The target is a DUF2867 domain-containing protein from Roseobacteraceae. Its binding site is a mostly helical surface of hydrophobic side chains, bordered by loops and several basic residues.

Target sequence: MRQVEENGIPEGSLLQQFAERPGFHVDAFVAHVGFTPSLNDYIVAMFDSRVFRIERALLALAAFKPTFKEGVAALAAAESDRLASWKTVQRTEQELLMEVEKGRVRTWLMVEPAQGGASKLWFGSAVVPKPAQTGKAGGIGFVFRTLMGFHKLYSRVLLRAAIHGLKRVF

Starting minibinder, 76 residues: EESLEELLDNFDDDEDELRAAKLLFEAMRKKLSSFSEEDKEEFIEFVGLGSDENFKKLLKAMEKVIEEIEEELRAR

Predicted structure:
Amino acid sequence: MRQVEENGIPEGSLLQQFAERPGFHVDAFVAHVGFTPSLNDYIVAMFDSRVFRIERALLALAAFKPTFKEGVAALAAAESDRLASWKTVQRTEQELLMEVEKGRVRTWLMVEPAQGGASKLWFGSAVVPKPAQTGKAGGIGFVFRTLMGFHKLYSRVLLRAAIHGLKRVF
Amino acid sequence: EESLEELLDNFDDDEDELRAAKLLFEAMRKKLSSFSEEDKEEFIEFVGLGSDENFKKLLKAMEKVIEEIEEELRAR
Repeated sequence: MRQVEENGIPEGSLLQQFAERPGFHVDAFVAHVGFTPSLNDYIVAMFDSRVFRIERALLALAAFKPTFKEGVAALAAAESDRLASWKTVQRTEQELLMEVEKGRVRTWLMVEPAQGGASKLWFGSAVVPKPAQTGKAGGIGFVFRTLMGFHKLYSRVLLRAAIHGLKRVF
Repeated sequence: EESLEELLDNFDDDEDELRAAKLLFEAMRKKLSSFSEEDKEEFIEFVGLGSDENFKKLLKAMEKVIEEIEEELRAR
């Protein structure tokens, strides 16, 4: 079984645009599966995973931003461009790039078909740097740097959870 | 205690997903609880959480969710 691994940013991807900009943090994780889901199936598997449903519940309880299975399905079908605090920035047949409303985080999903019906499933993130201000240096910030390890572990767990959900269908 | 790295190596079923979620959110809750007021303000801005009140609600919600996961794991 192949593990989820951190990798370089795929050339030509929606995430690559941030990798070239000074001060941005960008990372990507990849897993190899023996099947090729649609982007719709991948979005549903990730955003309706048990792990992500906990995040959705936290947002509902903390900020009154409830989400439901119908909202995830609508996002996956491109009938909606929002899910809770997340808003679609750009979407292709293979990729979804989202941003958090009023925050500095971007999230990216991609399905990359491979030979023999296999594929690579990608999950990545970008962090927009804070501009420098009088008396304060800009950058990605102390909080994100402190939480970097948790962010990377969470990214790996989310991708594993999406794959687990997809394997029930494929 | 089982580490998150060990769970990621043996991530096979719904129970493994719940254990991983518990470990993640326990660690995150503890870290957020330790934040200074300046760190809390930066976190709120970073994730778009909106207010100090929502930060307090987030910590309470995390506590409740962790308890619910523990109860589900015990029932299995």

All structures and outcomes here are computed predictions, with no experiment behind them. Each mutant is made from the template, the best design so far, and every changed position belongs to the binder.

Problem: Following F to I at position 11, E to I at 17 and F to L at 25, how does binding compare with the starting template?

Solution: It is predicted to be better, and this mutant becomes the template. In helix 2, position 17 trades hydrogen bonds to the backbone of target R50 and V51 for packing against target A161 and H164, which may spare the cost of burying a charge. I11 keeps its backbone bond to target R160, while L25 only grazes target I54 and L58. No single change can be credited.

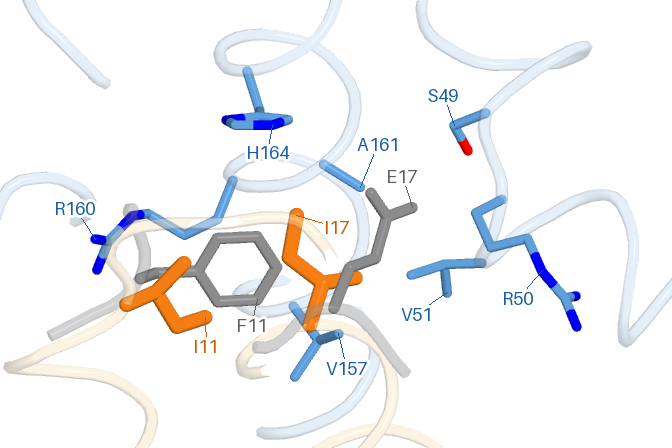
E to I at 17 and F to I at 11 near target R50, R160 and H164, with old side chains gray, new ones orange and target residues blue. Throughout, dashed lines are the polar contacts of just the one model drawn; the description keeps to bonds found in a majority of the models.

Problem: Is it true that V to G at position 47 and I to D at 69 leave binding unaffected?

Solution: No, predicted binding drops, and the template stays. Aspartate gives up the contact of I69, in helix 4, with target I54. Position 47 has little contact either way, though glycine may destabilize helix 3.

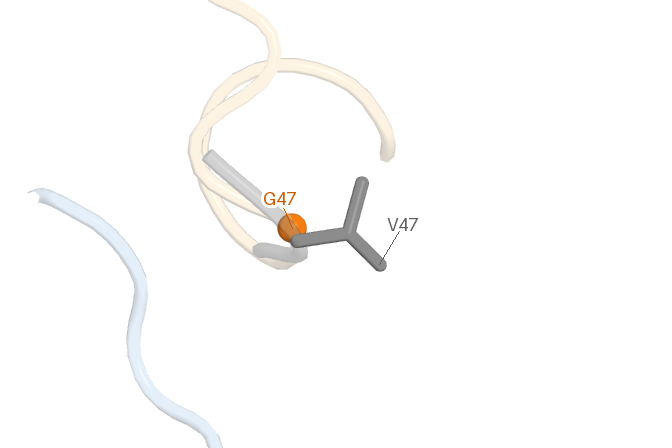
V to G at 47, with no target residue close enough to draw.

Problem: Do L to M at position 23, F to I at 46 and K to R at 57 reduce affinity?

Solution: No, they raise predicted affinity and are carried forward. In helix 3, I46 keeps the backbone hydrogen bond to target R104, but packs against target V143 and F144 where phenylalanine reached V105 and V127. R57 adds target F64 to its contact with A62. Position 23 makes no steady contact, so the other changes seem likelier contributors.

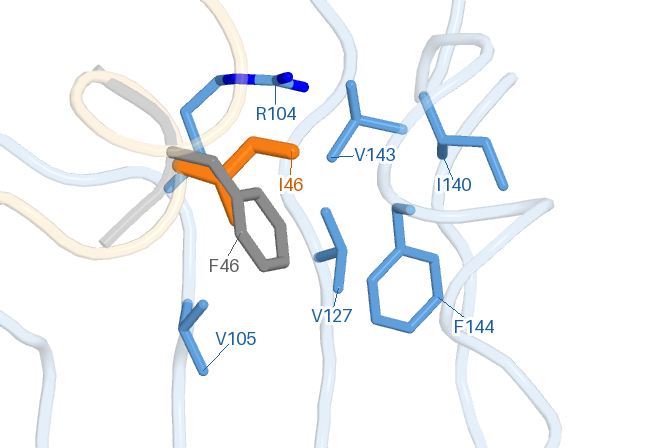
F to I at 46, with target R104, V105, V143 and F144.

Problem: With D to L at position 9, D to Q at 13 and K to M at 31, would the binder lose grip?

Solution: Yes, its modelled grip loosens. Leucine cannot replace the salt bridges from D9, in helix 1, to target R2 and R156, a plausible cause. M31 retains lysine's packing against target T146 and F150, and position 13 stays peripheral.

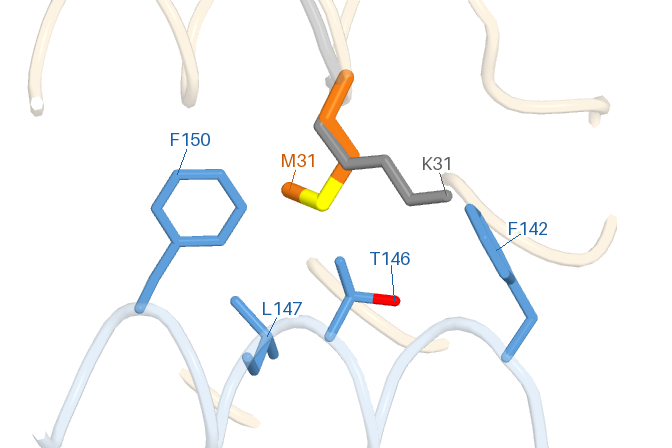
K to M at 31, with target T146, L147 and F150.

Problem: Is the mutant with L to H at position 7, E to F at 45 and E to M at 72 predicted to improve on the template?

Solution: No, it is a step backward. F45 gains packing against target R104, but M72 forfeits helix 4's salt bridge to target R50, which may matter more. Position 7 has no lasting contact in either form.

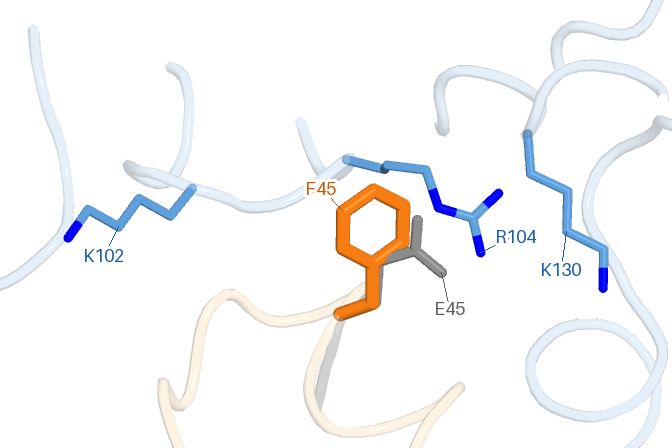
E to F at 45, with target K102, R104 and K130.

Problem: How does binding shift, if at all, with I to F at position 11, E to K at 38 and L to S at 58?

Solution: It shifts downward in the prediction. F11 loses the backbone bond to target R160, and K38 the salt bridge to target K136. Binder S58 bonds to the backbone of target A57 but leaves target A62, perhaps a poor trade on a nonpolar patch.

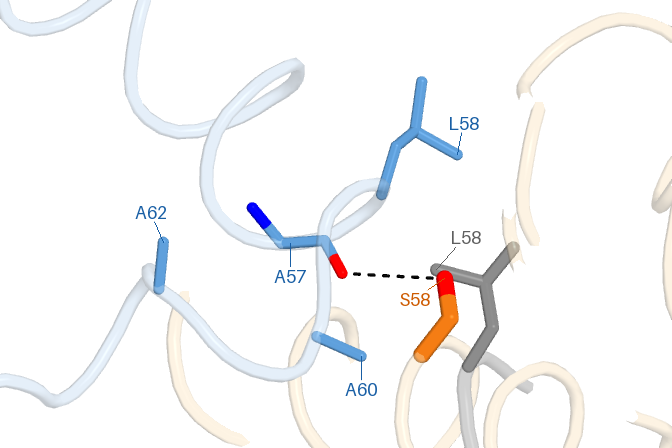
L to S at 58, with target A57, L58 and A62.

Problem: After D to E at position 9, A to L at 21 and M to L at 62, how does the binder compare with the template?

Solution: It is predicted to bind comparably, so the template stays. E9 preserves both salt bridges, and L62 still meets target L58. L21 reaches target V51, I54 and Y154, but helix 4 loses some packing, possibly offsetting that gain.

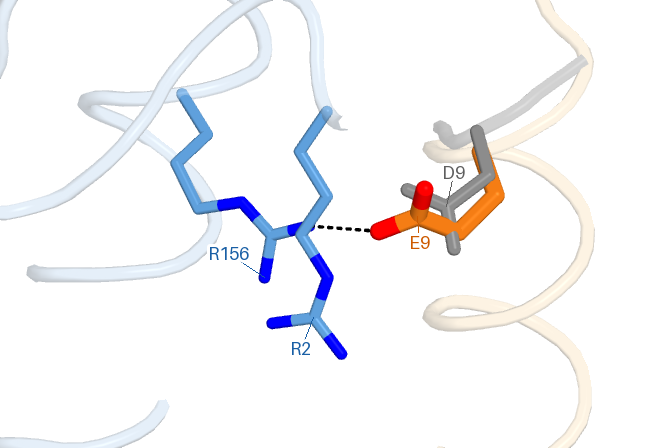
D to E at 9, with target R2 and R156.

Problem: Is it true that L to I at position 4 and D to E at 14 leave binding unaffected?

Solution: Yes, predicted binding is essentially unaffected, and neither change is kept. I4 covers target L153 as leucine does. E14 rests against target H164 without aspartate's hydrogen bond to it or salt bridge to target R168, suggesting those links are dispensable.

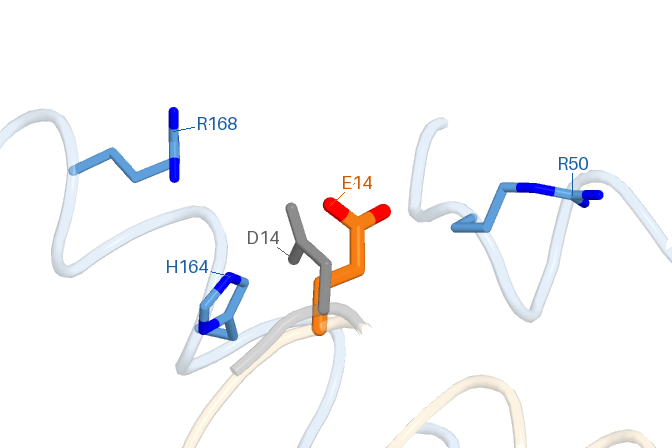
D to E at 14, with target R50, H164 and R168.

Problem: Do D to E at position 13, L to G at 24 and D to E at 39 reduce affinity?

Solution: Yes, predicted affinity falls sharply. L24, in helix 2, lies against target F150, L153 and Y154, whereas glycine only brushes F150 and may also weaken the helix. The two acidic swaps keep their contacts, making position 24 the likeliest cause.

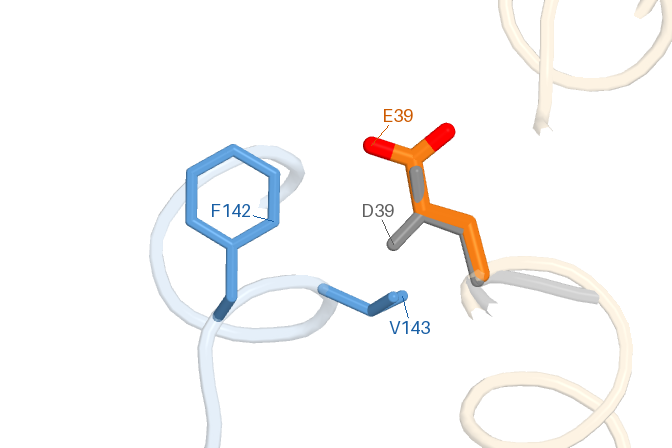
D to E at 39, with target F142 and V143.

Problem: With L to V at position 24, K to R at 31 and V to A at 65, would the binder lose grip?

Solution: Yes, its computed grip loosens. V24 keeps only target Y154, and A65 pulls back from target I54 and L58. R31 adds a hydrogen bond to the backbone of target T146, apparently too little to repay the lost hydrophobic packing.

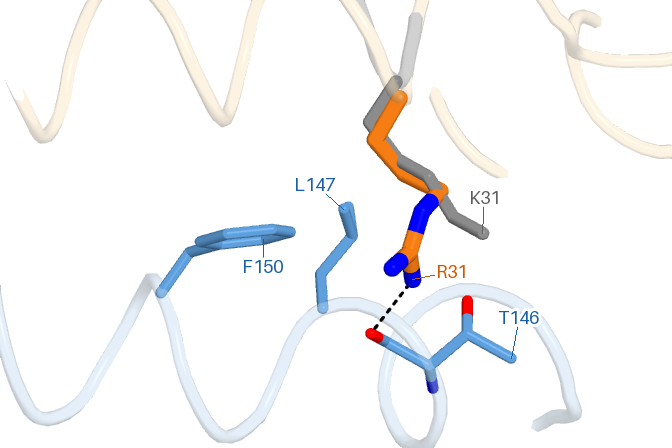
K to R at 31, with target T146, L147 and F150.

Problem: Are L to A at position 25, V to E at 47 and R to F at 57 together a predicted improvement?

Solution: No, they are a step backward. E47 brings a negative charge near target E55, probably causing repulsion, and F57 loses arginine's contacts with target A62 and F64. A25, although smaller, settles against target I54.

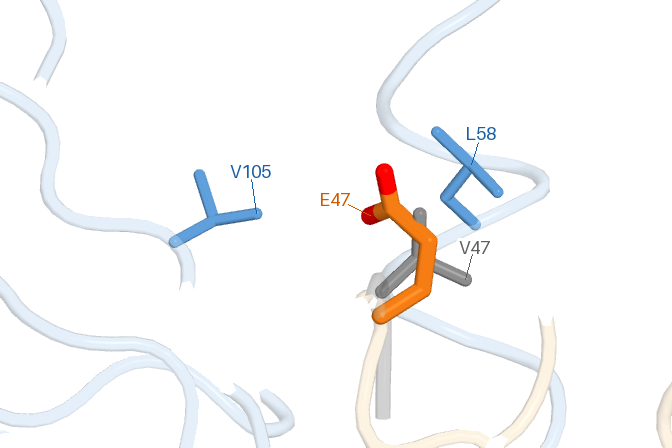
V to E at 47, with target L58 and V105.

Problem: How does binding shift, if at all, with E to R at position 38, I to F at 46 and A to L at 61?

Solution: Predicted binding shifts downward. R38 loses the salt bridge to target K136. F46 regains target V105 and V127 but loses the backbone bond to R104, while binder L61 adds contact with target A62. The extra bulk seems not to compensate for the missing polar links.

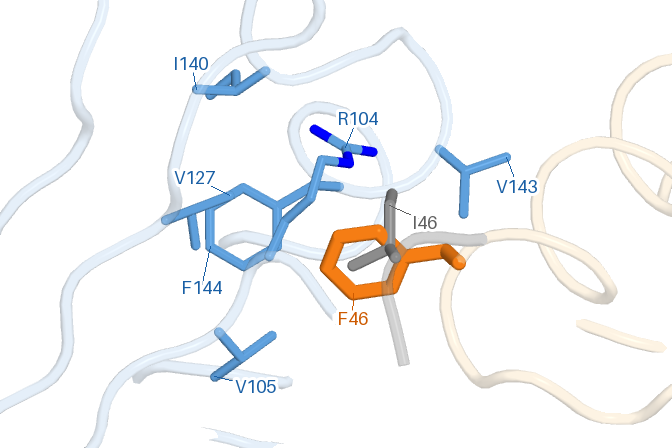
I to F at 46, with target R104, V105, V127 and F144.

Problem: Following L to R at position 4, E to N at 42 and A to G at 61, how does the binder compare with the template?

Solution: It is predicted to bind far worse. R4 largely leaves target L153, N42 loses the hydrogen bond to the backbone of target F142, and G61 scarcely reaches target L61. Three helices lose contact together, so the blame cannot be apportioned.

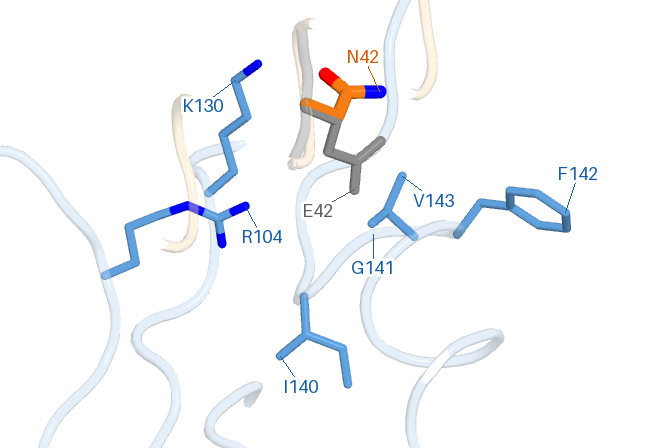
E to N at 42, with target G141, F142 and V143.

Problem: Is it true that D to E at position 14, D to N at 39 and F to V at 43 leave binding unaffected?

Solution: Yes, modelled binding is about the same, and the template stays. E14 again gives up its polar links, and N39 still meets target F142 and V143. V43 loses most of phenylalanine's packing against target V143 and L147; the contacts do not explain why this is tolerated.

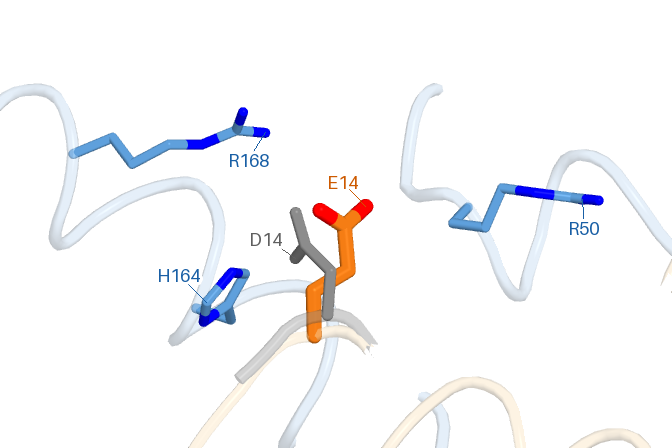
D to E at 14, beside target R50, H164 and R168.

Problem: Do L to M at position 18, F to Y at 35 and F to S at 43 reduce affinity?

Solution: Yes, they greatly reduce predicted affinity. M18 adds target I54, and Y35 hydrogen-bonds to target V143 and T146, but binder positions 28, 35 and 43 all lose target L147. Since valine at 43 is tolerated in the previous mutant, added polarity in this hydrophobic cluster may matter more than lost size.

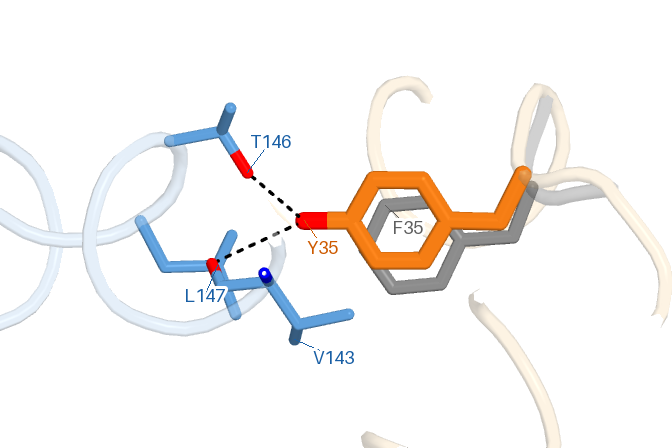
F to Y at 35, with target V143, T146 and L147.

Problem: With L to V at position 8 and A to L at 21, would the binder lose grip?

Solution: No, its predicted grip tightens, and this mutant becomes the template. V8 loses a backbone bond to target R160 but adds target L153 to its packing. L21 fills space by target V51 and I54 that alanine hardly reaches. The earlier mutant carrying L21 only ties, so any benefit may depend on the accompanying changes.

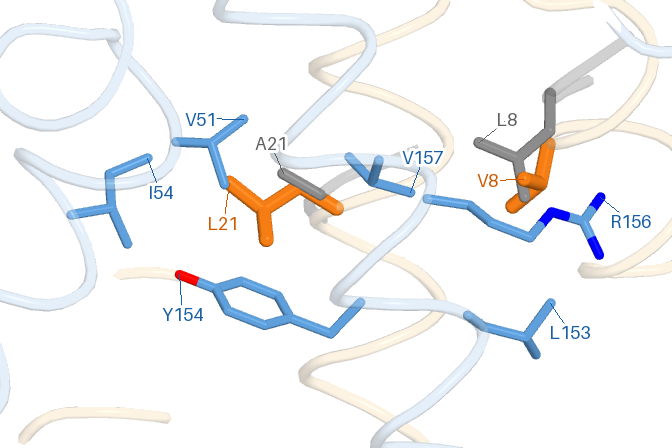
L to V at 8 and A to L at 21, with target V51, I54, L153 and V157.

Problem: Are L to F at position 21, L to F at 24 and E to R at 72 together a predicted improvement?

Solution: No, they are a large step backward. R72 replaces a salt bridge with a like charge beside target R50. Both new rings meet target Y154 and may crowd each other, while F24 loses target L153.

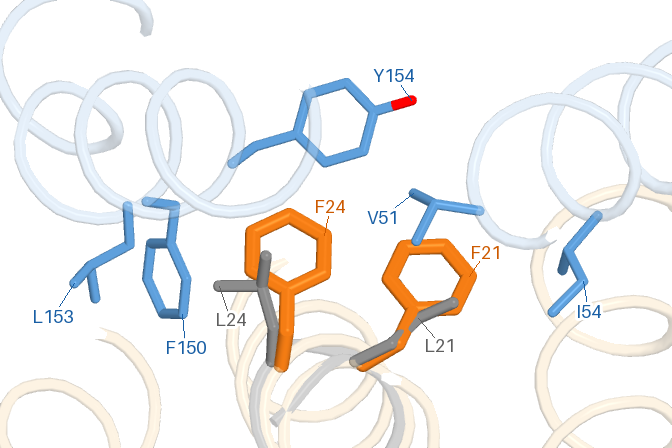
L to F at 21 and 24, with target V51, I54, F150 and Y154.

The best design, predicted to bind far better than the start, carries V8, I11, I17, L21, M23, L25, I46 and R57.

Final sequence: EESLEELVDNIDDDEDILRALKMLLEAMRKKLSSFSEEDKEEFIEIVGLGSDENFKRLLKAMEKVIEEIEEELRAR

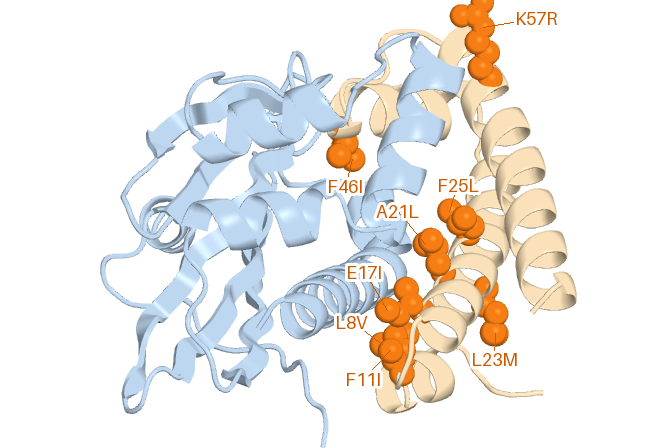
The final complex, with the target pale blue, the binder pale orange and side chains that differ from the start as orange spheres.

The predictions favor a broad hydrophobic face with well-sized aliphatic side chains, although grouped changes leave individual roles inferred. Binder L24 sits on target F150, L153 and Y154, flanked by binder L4, V8, I17 and L21. Binder M28, F35, I46 and a nonpolar residue at 43 cover the patch around target V143 and L147, while binder V65 and I69 cover target I54.

At the rim, the predictions favor acids at binder positions 9, 38 and 72, facing target R156, K136 and R50, and arginine at 57 beside target F64. They disfavor shrinking or enlarging L24, placing glycine or polar residues in the hydrophobic face, and bringing like charges near target R50 or E55.